The target was a DUF2470 domain-containing protein, and the sequence used may be only one domain of it. The binder was a nanobody, a single antibody domain of 124 residues, numbered here sequentially along its chain rather than by an antibody scheme.

Target sequence: MPHIFESDVVAAILRHMNVDHADDNFLIARAFATASDLKITDAVMTDLDGHSGVWQITRAGIPEELRVPWPGGPIDERAAVRREIVALYDVACEKLGIEPRPH

Starting binder sequence: QVQLVESGGGSVQAGGSLRLSCAASGSISSLGSKAWFRQAPGKGREGVAVISNGKTYADAVKGRFTISQDNAKNTLYLQMNSLKPEDTAMYYCAASQIKVKLFYGYSDAMFVYWGQGTQVTVSS

Predicted complex (target, then binder):
Amino acid sequence: MPHIFESDVVAAILRHMNVDHADDNFLIARAFATASDLKITDAVMTDLDGHSGVWQITRAGIPEELRVPWPGGPIDERAAVRREIVALYDVACEKLGIEPRPH
Amino acid sequence: QVQLVESGGGSVQAGGSLRLSCAASGSISSLGSKAWFRQAPGKGREGVAVISNGKTYADAVKGRFTISQDNAKNTLYLQMNSLKPEDTAMYYCAASQIKVKLFYGYSDAMFVYWGQGTQVTVSS
């Protein structure tokens, strides 16, 4: 059973990712979505729980869900969410050949 | 760029043992996670063992397989005991800059560096 975070905690994390780190969402989507000839044109974080983060990505105007398990396994505290998102960002950069920003 | 090269595969009778080695071109201690994966014919690639802050194992190999590393030799190992025919697979060494744990049939998507594999065949 995944840990369920308080709704205000989820909302704050989603707002931070979608307002302040929209480019990170895009990098994560490019790194982890199933390969396709259709380009990803949008990526928005829509949910998270103790097991995974969830993004909606758009290809050719069609939305689809991308669920990415946390690399370090199940989590149950807010600080761990940031740690796991940073890990996903770092892996995404490495897969795409992009120099990650310092954290 | 890290290069990984596996060795130690081969054929063995059921109940036997093998030790796989994985030599790394860069410092193995600087990588956040090191792992063994395997792929049997007609199946997807599955995680076998991961070493990061601790060690995690697939349920099918717990108590029989041991992952370890030797920083001085820059080498990752998989000790495989009590081998069964179902352990027959191509075994791959993999690594990631981040800390990863095996988690319920965890996908290989978190591992960026891969070896070419070494075949293990266990006959009845």

The site on the target combined a greasy surface with a charged edge. Its helices supplied Phe32, Ala87, Leu88, Asp90, Val91, Glu94 and Lys95, its strands Val68 and Pro69, and its loops His51, Trp70, Pro71, Gly72, Gly73 and Pro74.

In the starting model, every binder residue listed at the interface lay in the third CDR loop. Ile98 sat against the target's Pro71, Ala87 and Val91, while Met110 covered Phe32, Pro71 and Leu88. Phe103 rested on His51, Gly73 and Pro74, and Tyr106 on Pro69. Ala109 touched Phe32, and its backbone hydrogen-bonded to Lys95. The backbones of the binder's Lys101 and the target's Pro71 were also hydrogen-bonded. Around the target's Glu94 were Gln97, Val112 and Tyr113, the last of which also hydrogen-bonded to it.

Structures, contacts and rankings alike were computed estimates, and only experiments could confirm any effect on binding. Each round was compared with the parent, meaning the best-ranked design up to that point.

The first round tested Q97S, in the third CDR loop, and it ranked better than the parent. Gln97 had lain against the target's Glu94; Ser97 hydrogen-bonded to that residue instead. Elsewhere, the binder's Phe103 lost its contact with His51. A likely reason for the gain is that a small polar side chain suits a negatively charged neighbor. Q97S was carried forward into the new parent.

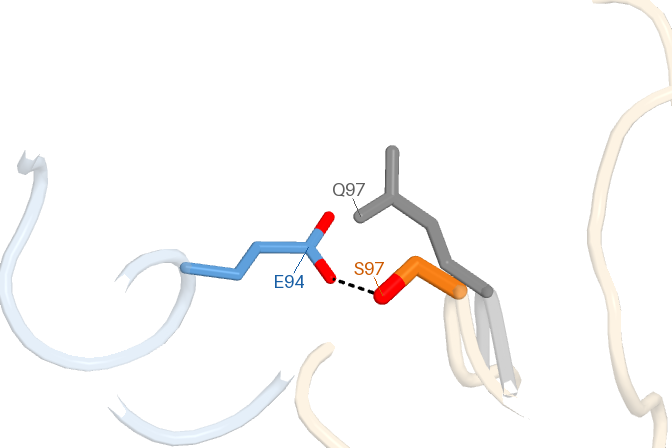
Close-up of Q97S, with the old side chain in gray, the new one in orange and the target's Glu94 in blue. Here and below, any dashes link polar atoms that lie close in one sampled model; the text goes by what most predictions agree on, which may be fewer bonds.

Next came V100F, in the same loop, and it ranked far worse. Val100 had made only slight contact with the target's Pro71. With phenylalanine there, the model no longer placed the residue with confidence, so no new contact could be trusted. The much larger ring may simply have been too big for this spot. The parent stayed as it was.

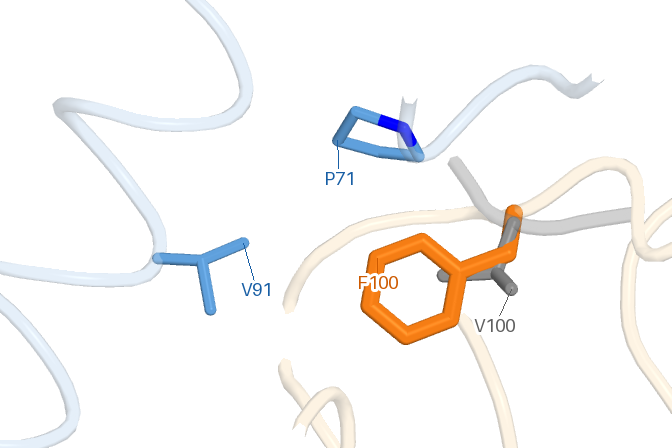
Close-up of V100F, with the target's Pro71 and Val91 drawn.

S107H followed, still in the third CDR loop, and it ranked about the same as the parent. Neither Ser107 nor His107 held any lasting contact with the target. A position that touches nothing could well tolerate a larger, more aromatic side chain, which would fit the flat result. The replacement was not kept.

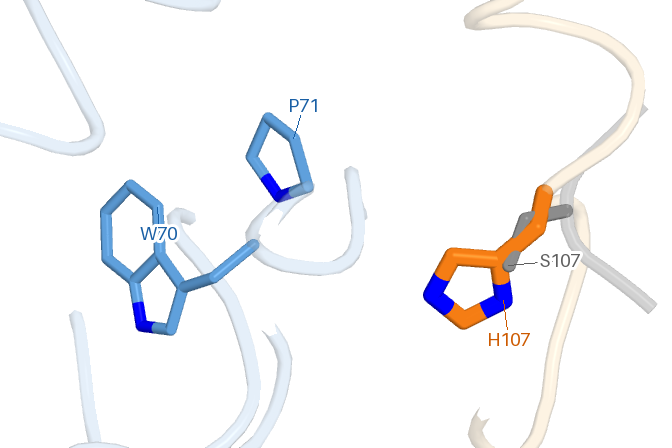
Close-up of S107H, with the target's Trp70 and Pro71 drawn.

The replacement in the next round was F111I, near the end of the loop, and it ranked worse. Phe111 had made no lasting contact with the target, whereas the backbone of Ile111 hydrogen-bonded to Lys95. Other binder residues shifted too: Lys101 reached Gly73, Tyr104 reached Pro74 and Val112 reached Lys95, while Phe103 came away from Pro74. The contacts gained outnumbered the one lost, so the tally does not explain the drop. The parent kept Phe111.

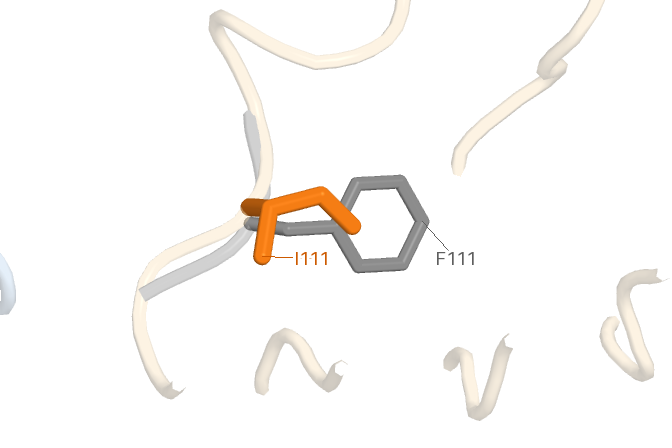
Close-up of F111I, where no target residue is close enough to be drawn.

F103L was tried next, and it ranked worse than the parent. Phe103 had rested on the target's Pro74; Leu103 found no lasting partner, although the neighboring Leu102 moved onto Gly73. Losing the contact with Pro74 may have contributed, but the contacts alone do not settle it. Phe103 stayed in the parent.

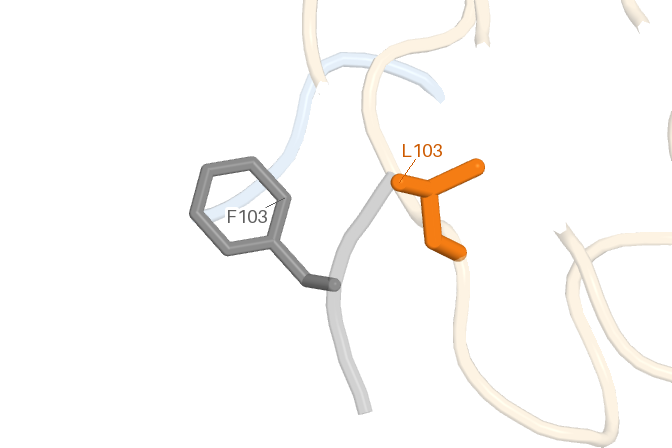
Close-up of F103L, with the old binder laid onto the new pose and no target residue close enough to be drawn.

At the same position, F103T ranked about the same as the parent. Thr103 gave up the packing on Pro74 and had only light contact with the target's Pro69, Trp70 and Gly73. Since this variant also lost Pro74 without a clear penalty, that loss cannot by itself account for the leucine result. Threonine's polarity may have suited this loop-lined part of the site better than leucine's purely greasy side chain. With no gain to keep, the parent was unchanged.

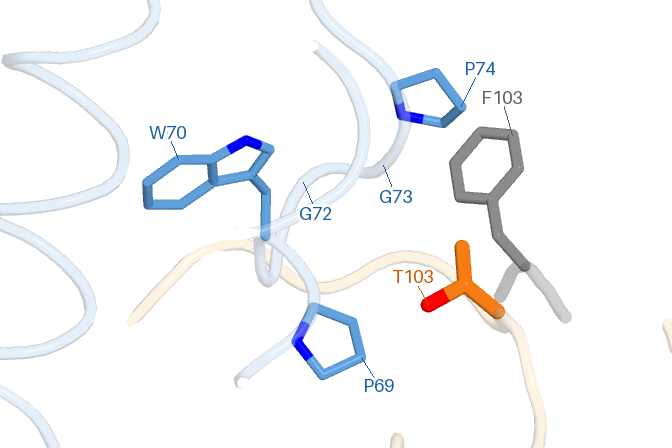
Close-up of F103T, with the target's Pro69, Trp70, Gly72, Gly73 and Pro74 drawn.

A109E moved the work to a position facing the target's Phe32, and it ranked worse. Ala109 had touched Phe32 while its backbone hydrogen-bonded to Lys95. Glu109 kept the backbone bond but lost the contact with Phe32. Ser97 gained a backbone hydrogen bond to Glu94, which did not rescue the ranking. A large, charged side chain is probably a poor match for the space beside a greasy ring. Ala109 remained in the parent.

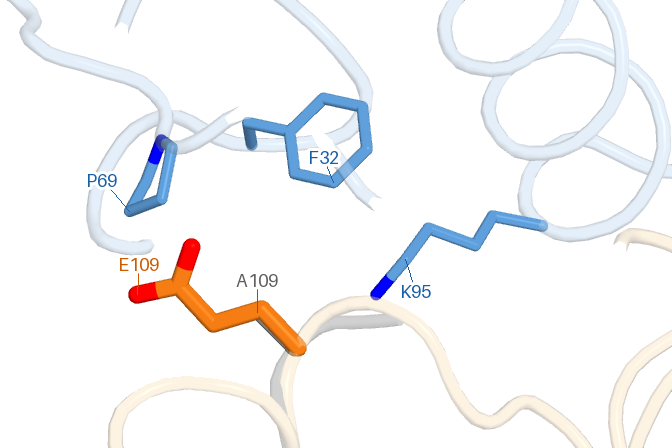
Close-up of A109E, with the target's Phe32, Pro69 and Lys95 drawn.

The next round joined two replacements, S97G + V100P, and the pair ranked far worse. Ser97 had been hydrogen-bonded to the target's Glu94, and Val100 had made slight contact with Pro71. Afterward, neither position was modelled with confidence. Glycine has no side chain with which to replace serine's hydrogen bond, and proline stiffens a backbone, so either change could have done harm. Made together, they cannot be told apart. Both were dropped.

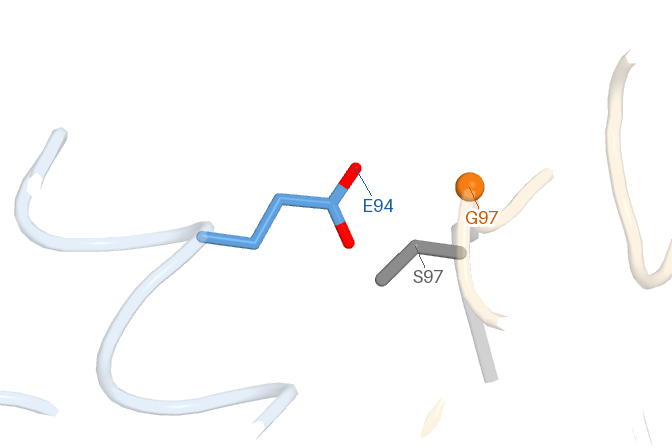
Close-up of S97G, with the target's Glu94 drawn.

Another pair followed, F103Y + A109G, and it ranked better than the parent. Tyr103 kept the packing on the target's Pro74 and added a hydrogen bond to His51. Gly109 gave up the contact with Phe32 but held the backbone hydrogen bond to Lys95. Tyrosine's added polar group offers a plausible reason for the gain, since it keeps the aromatic ring and can also bond to histidine. Even so, the two replacements were never separated, and glycine may have helped as well. Both entered the new parent.

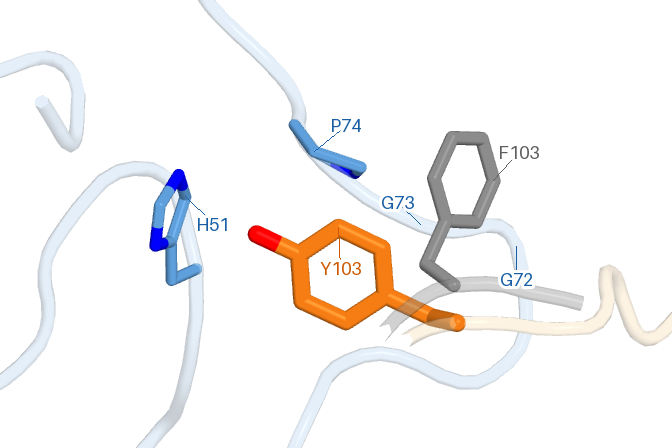
Close-up of F103Y, with the target's His51, Gly72, Gly73 and Pro74 drawn.

M110F was then placed on that parent, and it ranked better. Met110 had covered the target's Phe32, Pro71 and Leu88. Phe110 held all three and extended to Val68, Pro69 and Trp70. This part of the site is almost entirely greasy, with two aromatic residues and two prolines, so a broad aromatic ring is a natural fit and probably underlies the predicted gain. Phe110 became part of the parent.

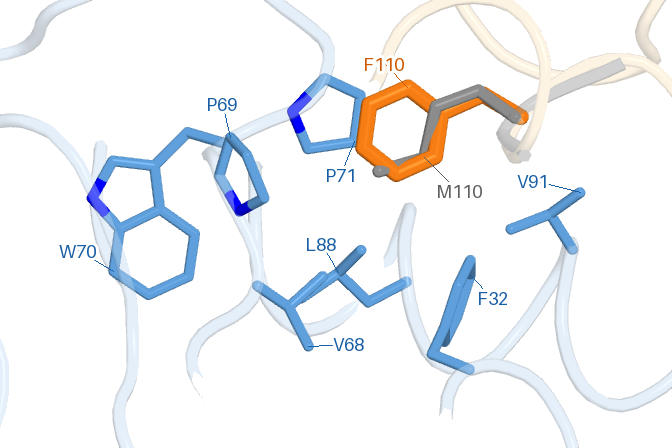
Close-up of M110F, with the target's Phe32, Val68, Pro69, Trp70, Pro71, Leu88 and Val91 drawn.

F111I was tested again, now on the updated parent, and it ranked far worse. Phe111 still had no lasting contact with the target, and Ile111 made only slight contact with Lys95. The binder's Tyr104 also lost its packing on His51. Phe111 may matter more for the shape of the loop than for touching the target, but the contacts cannot prove that. The phenylalanine was retained.

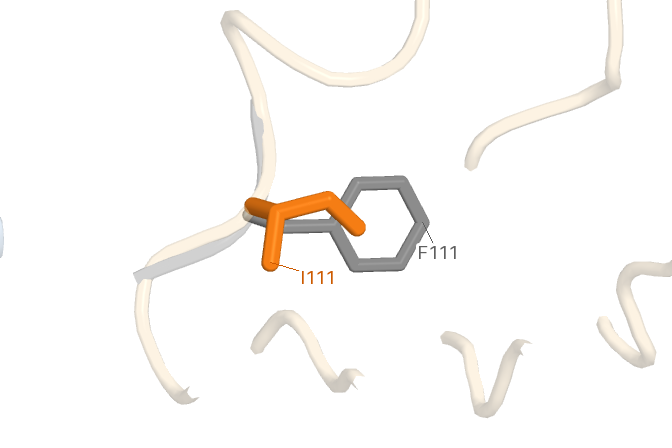
Close-up of F111I on the updated parent, where no target residue is close enough to be drawn.

K101S came next, and it ranked about the same. The backbone at position 101 was hydrogen-bonded to the backbone of the target's Pro71 both before and after, and the residue stayed packed against Gly72. Because those contacts survived the loss of lysine's long, positively charged side chain, the backbone probably matters more here than the charge. The parent kept Lys101.

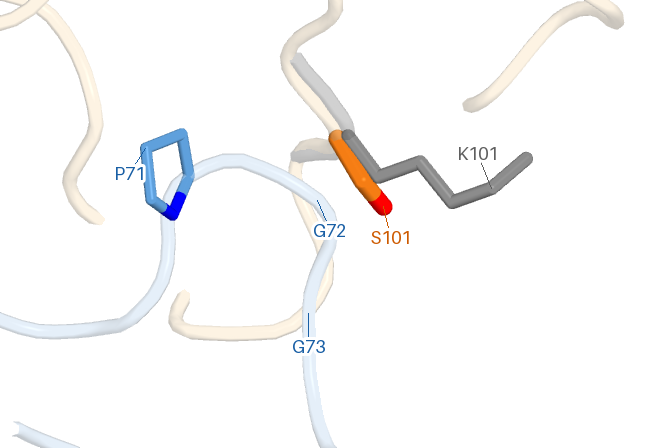
Close-up of K101S, with the target's Pro71, Gly72 and Gly73 drawn.

For S52T the work left the third CDR loop for the second, and the design ranked worse than the parent. Neither Ser52 nor Thr52 had a lasting contact with the target, and no other contact was seen to change. Threonine adds only one small carbon group, and nothing in the modelled interface explains the drop. Ser52 stayed.

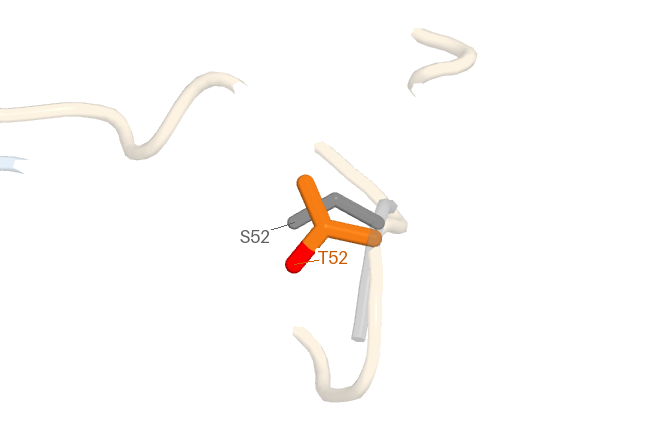
Close-up of S52T, where no target residue is close enough to be drawn.

L31F, in the first CDR loop, ranked about the same as the parent. Leu31 had not touched the target in any lasting way, and neither did Phe31. Swapping one greasy side chain for another away from the interface would be expected to matter little, in line with what was seen. The parent went on unchanged.

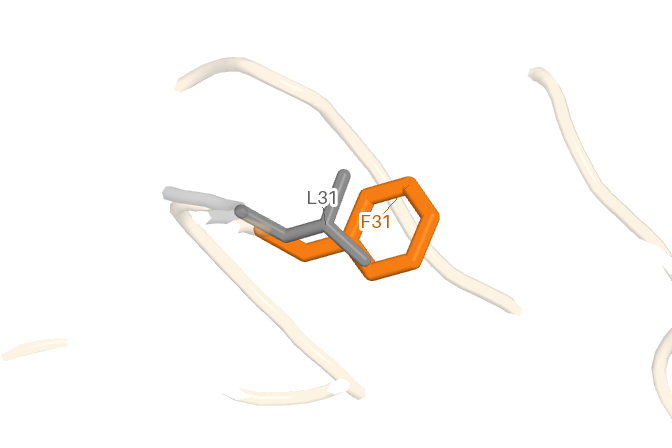
Close-up of L31F, where no target residue is close enough to be drawn.

V100F was then repeated on the improved parent, and it ranked far worse, just as it had earlier. Val100 again had slight contact with the target's Pro71, and Phe100 again could not be placed with confidence. The improvements at positions 103, 109 and 110 had not made room for the ring, which supports the idea that this position disfavors bulk. Val100 remained.

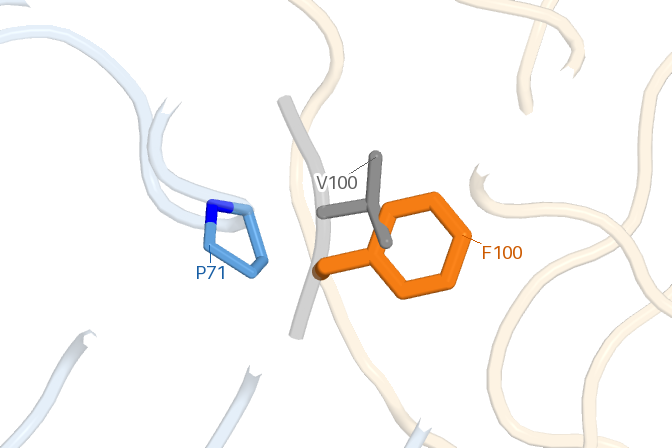
Close-up of V100F on the improved parent, with the target's Pro71 drawn.

S97F returned to the position beside the target's Glu94, and it ranked far worse. Ser97 had hydrogen-bonded to Glu94; Phe97 instead packed against Asp90, Val91 and Glu94, while the binder's Tyr113 lost its packing on Glu94. The new side chain touched more residues, yet two of them are acidic, and a greasy ring that cannot hydrogen-bond through its side chain is probably a poor substitute for serine there. Ser97 was kept.

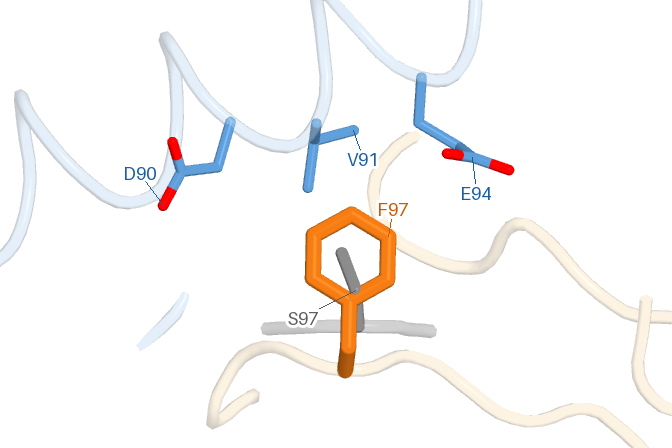
Close-up of S97F, with the target's Asp90, Val91 and Glu94 drawn.

That was the last round. The best design was therefore the parent formed when M110F was added, carrying Q97S, F103Y, A109G and M110F. It ranked far better than the starting design, and its interface was modelled with confidence.

Final binder sequence: QVQLVESGGGSVQAGGSLRLSCAASGSISSLGSKAWFRQAPGKGREGVAVISNGKTYADAVKGRFTISQDNAKNTLYLQMNSLKPEDTAMYYCAASSIKVKLYYGYSDGFFVYWGQGTQVTVSS

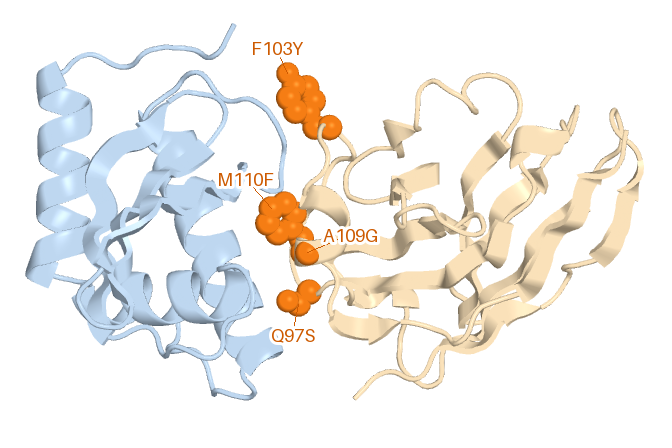
The whole final complex, with the target in pale blue, the binder in pale orange and the side chains that differ from the start as orange spheres.

Taken together, the predictions favor a binder that works mainly through its third CDR loop, with different chemistry at each end of the site. Over the target's greasy patch of Phe32, Val68, Pro69, Trp70, Pro71 and Leu88, they favor a broad aromatic side chain, the role of Phe110. Ile98, on Pro71, Ala87 and Val91, and Tyr106, on Pro69, add to this greasy contact, though neither was varied.

Beside the target's Glu94, the predictions favor a small polar side chain at position 97. Serine outranked glutamine, and phenylalanine fell far behind; glycine was tried only alongside V100P, so its own effect is unknown. Val112 and Tyr113 also meet Glu94 and were left untested.

Near His51 and Pro74, tyrosine at position 103 looks favorable, with the caution that it arrived together with Gly109. In the final model Tyr103 still packs on Pro74, but its hydrogen bond to His51 is no longer listed, and Tyr104 packs on His51 instead. Leucine at 103 is best avoided, while threonine merely matched phenylalanine. At position 109, a small residue whose backbone can bond to Lys95 is preferred to glutamate.

Some positions call for restraint. Val100 should not be enlarged to phenylalanine, and Phe111 should not become isoleucine, even though neither native side chain makes much contact with the target. Ser52 is also better left alone than changed to threonine, for reasons the contacts do not show. Lys101 has more freedom, provided its backbone bond to Pro71 is preserved, and the single replacements tried at positions 31 and 107 made little difference. The broader lesson is that more contacts did not reliably mean a better ranking: what mattered more, as far as these predictions go, was matching each side chain to its surroundings without disturbing the loop that carries it.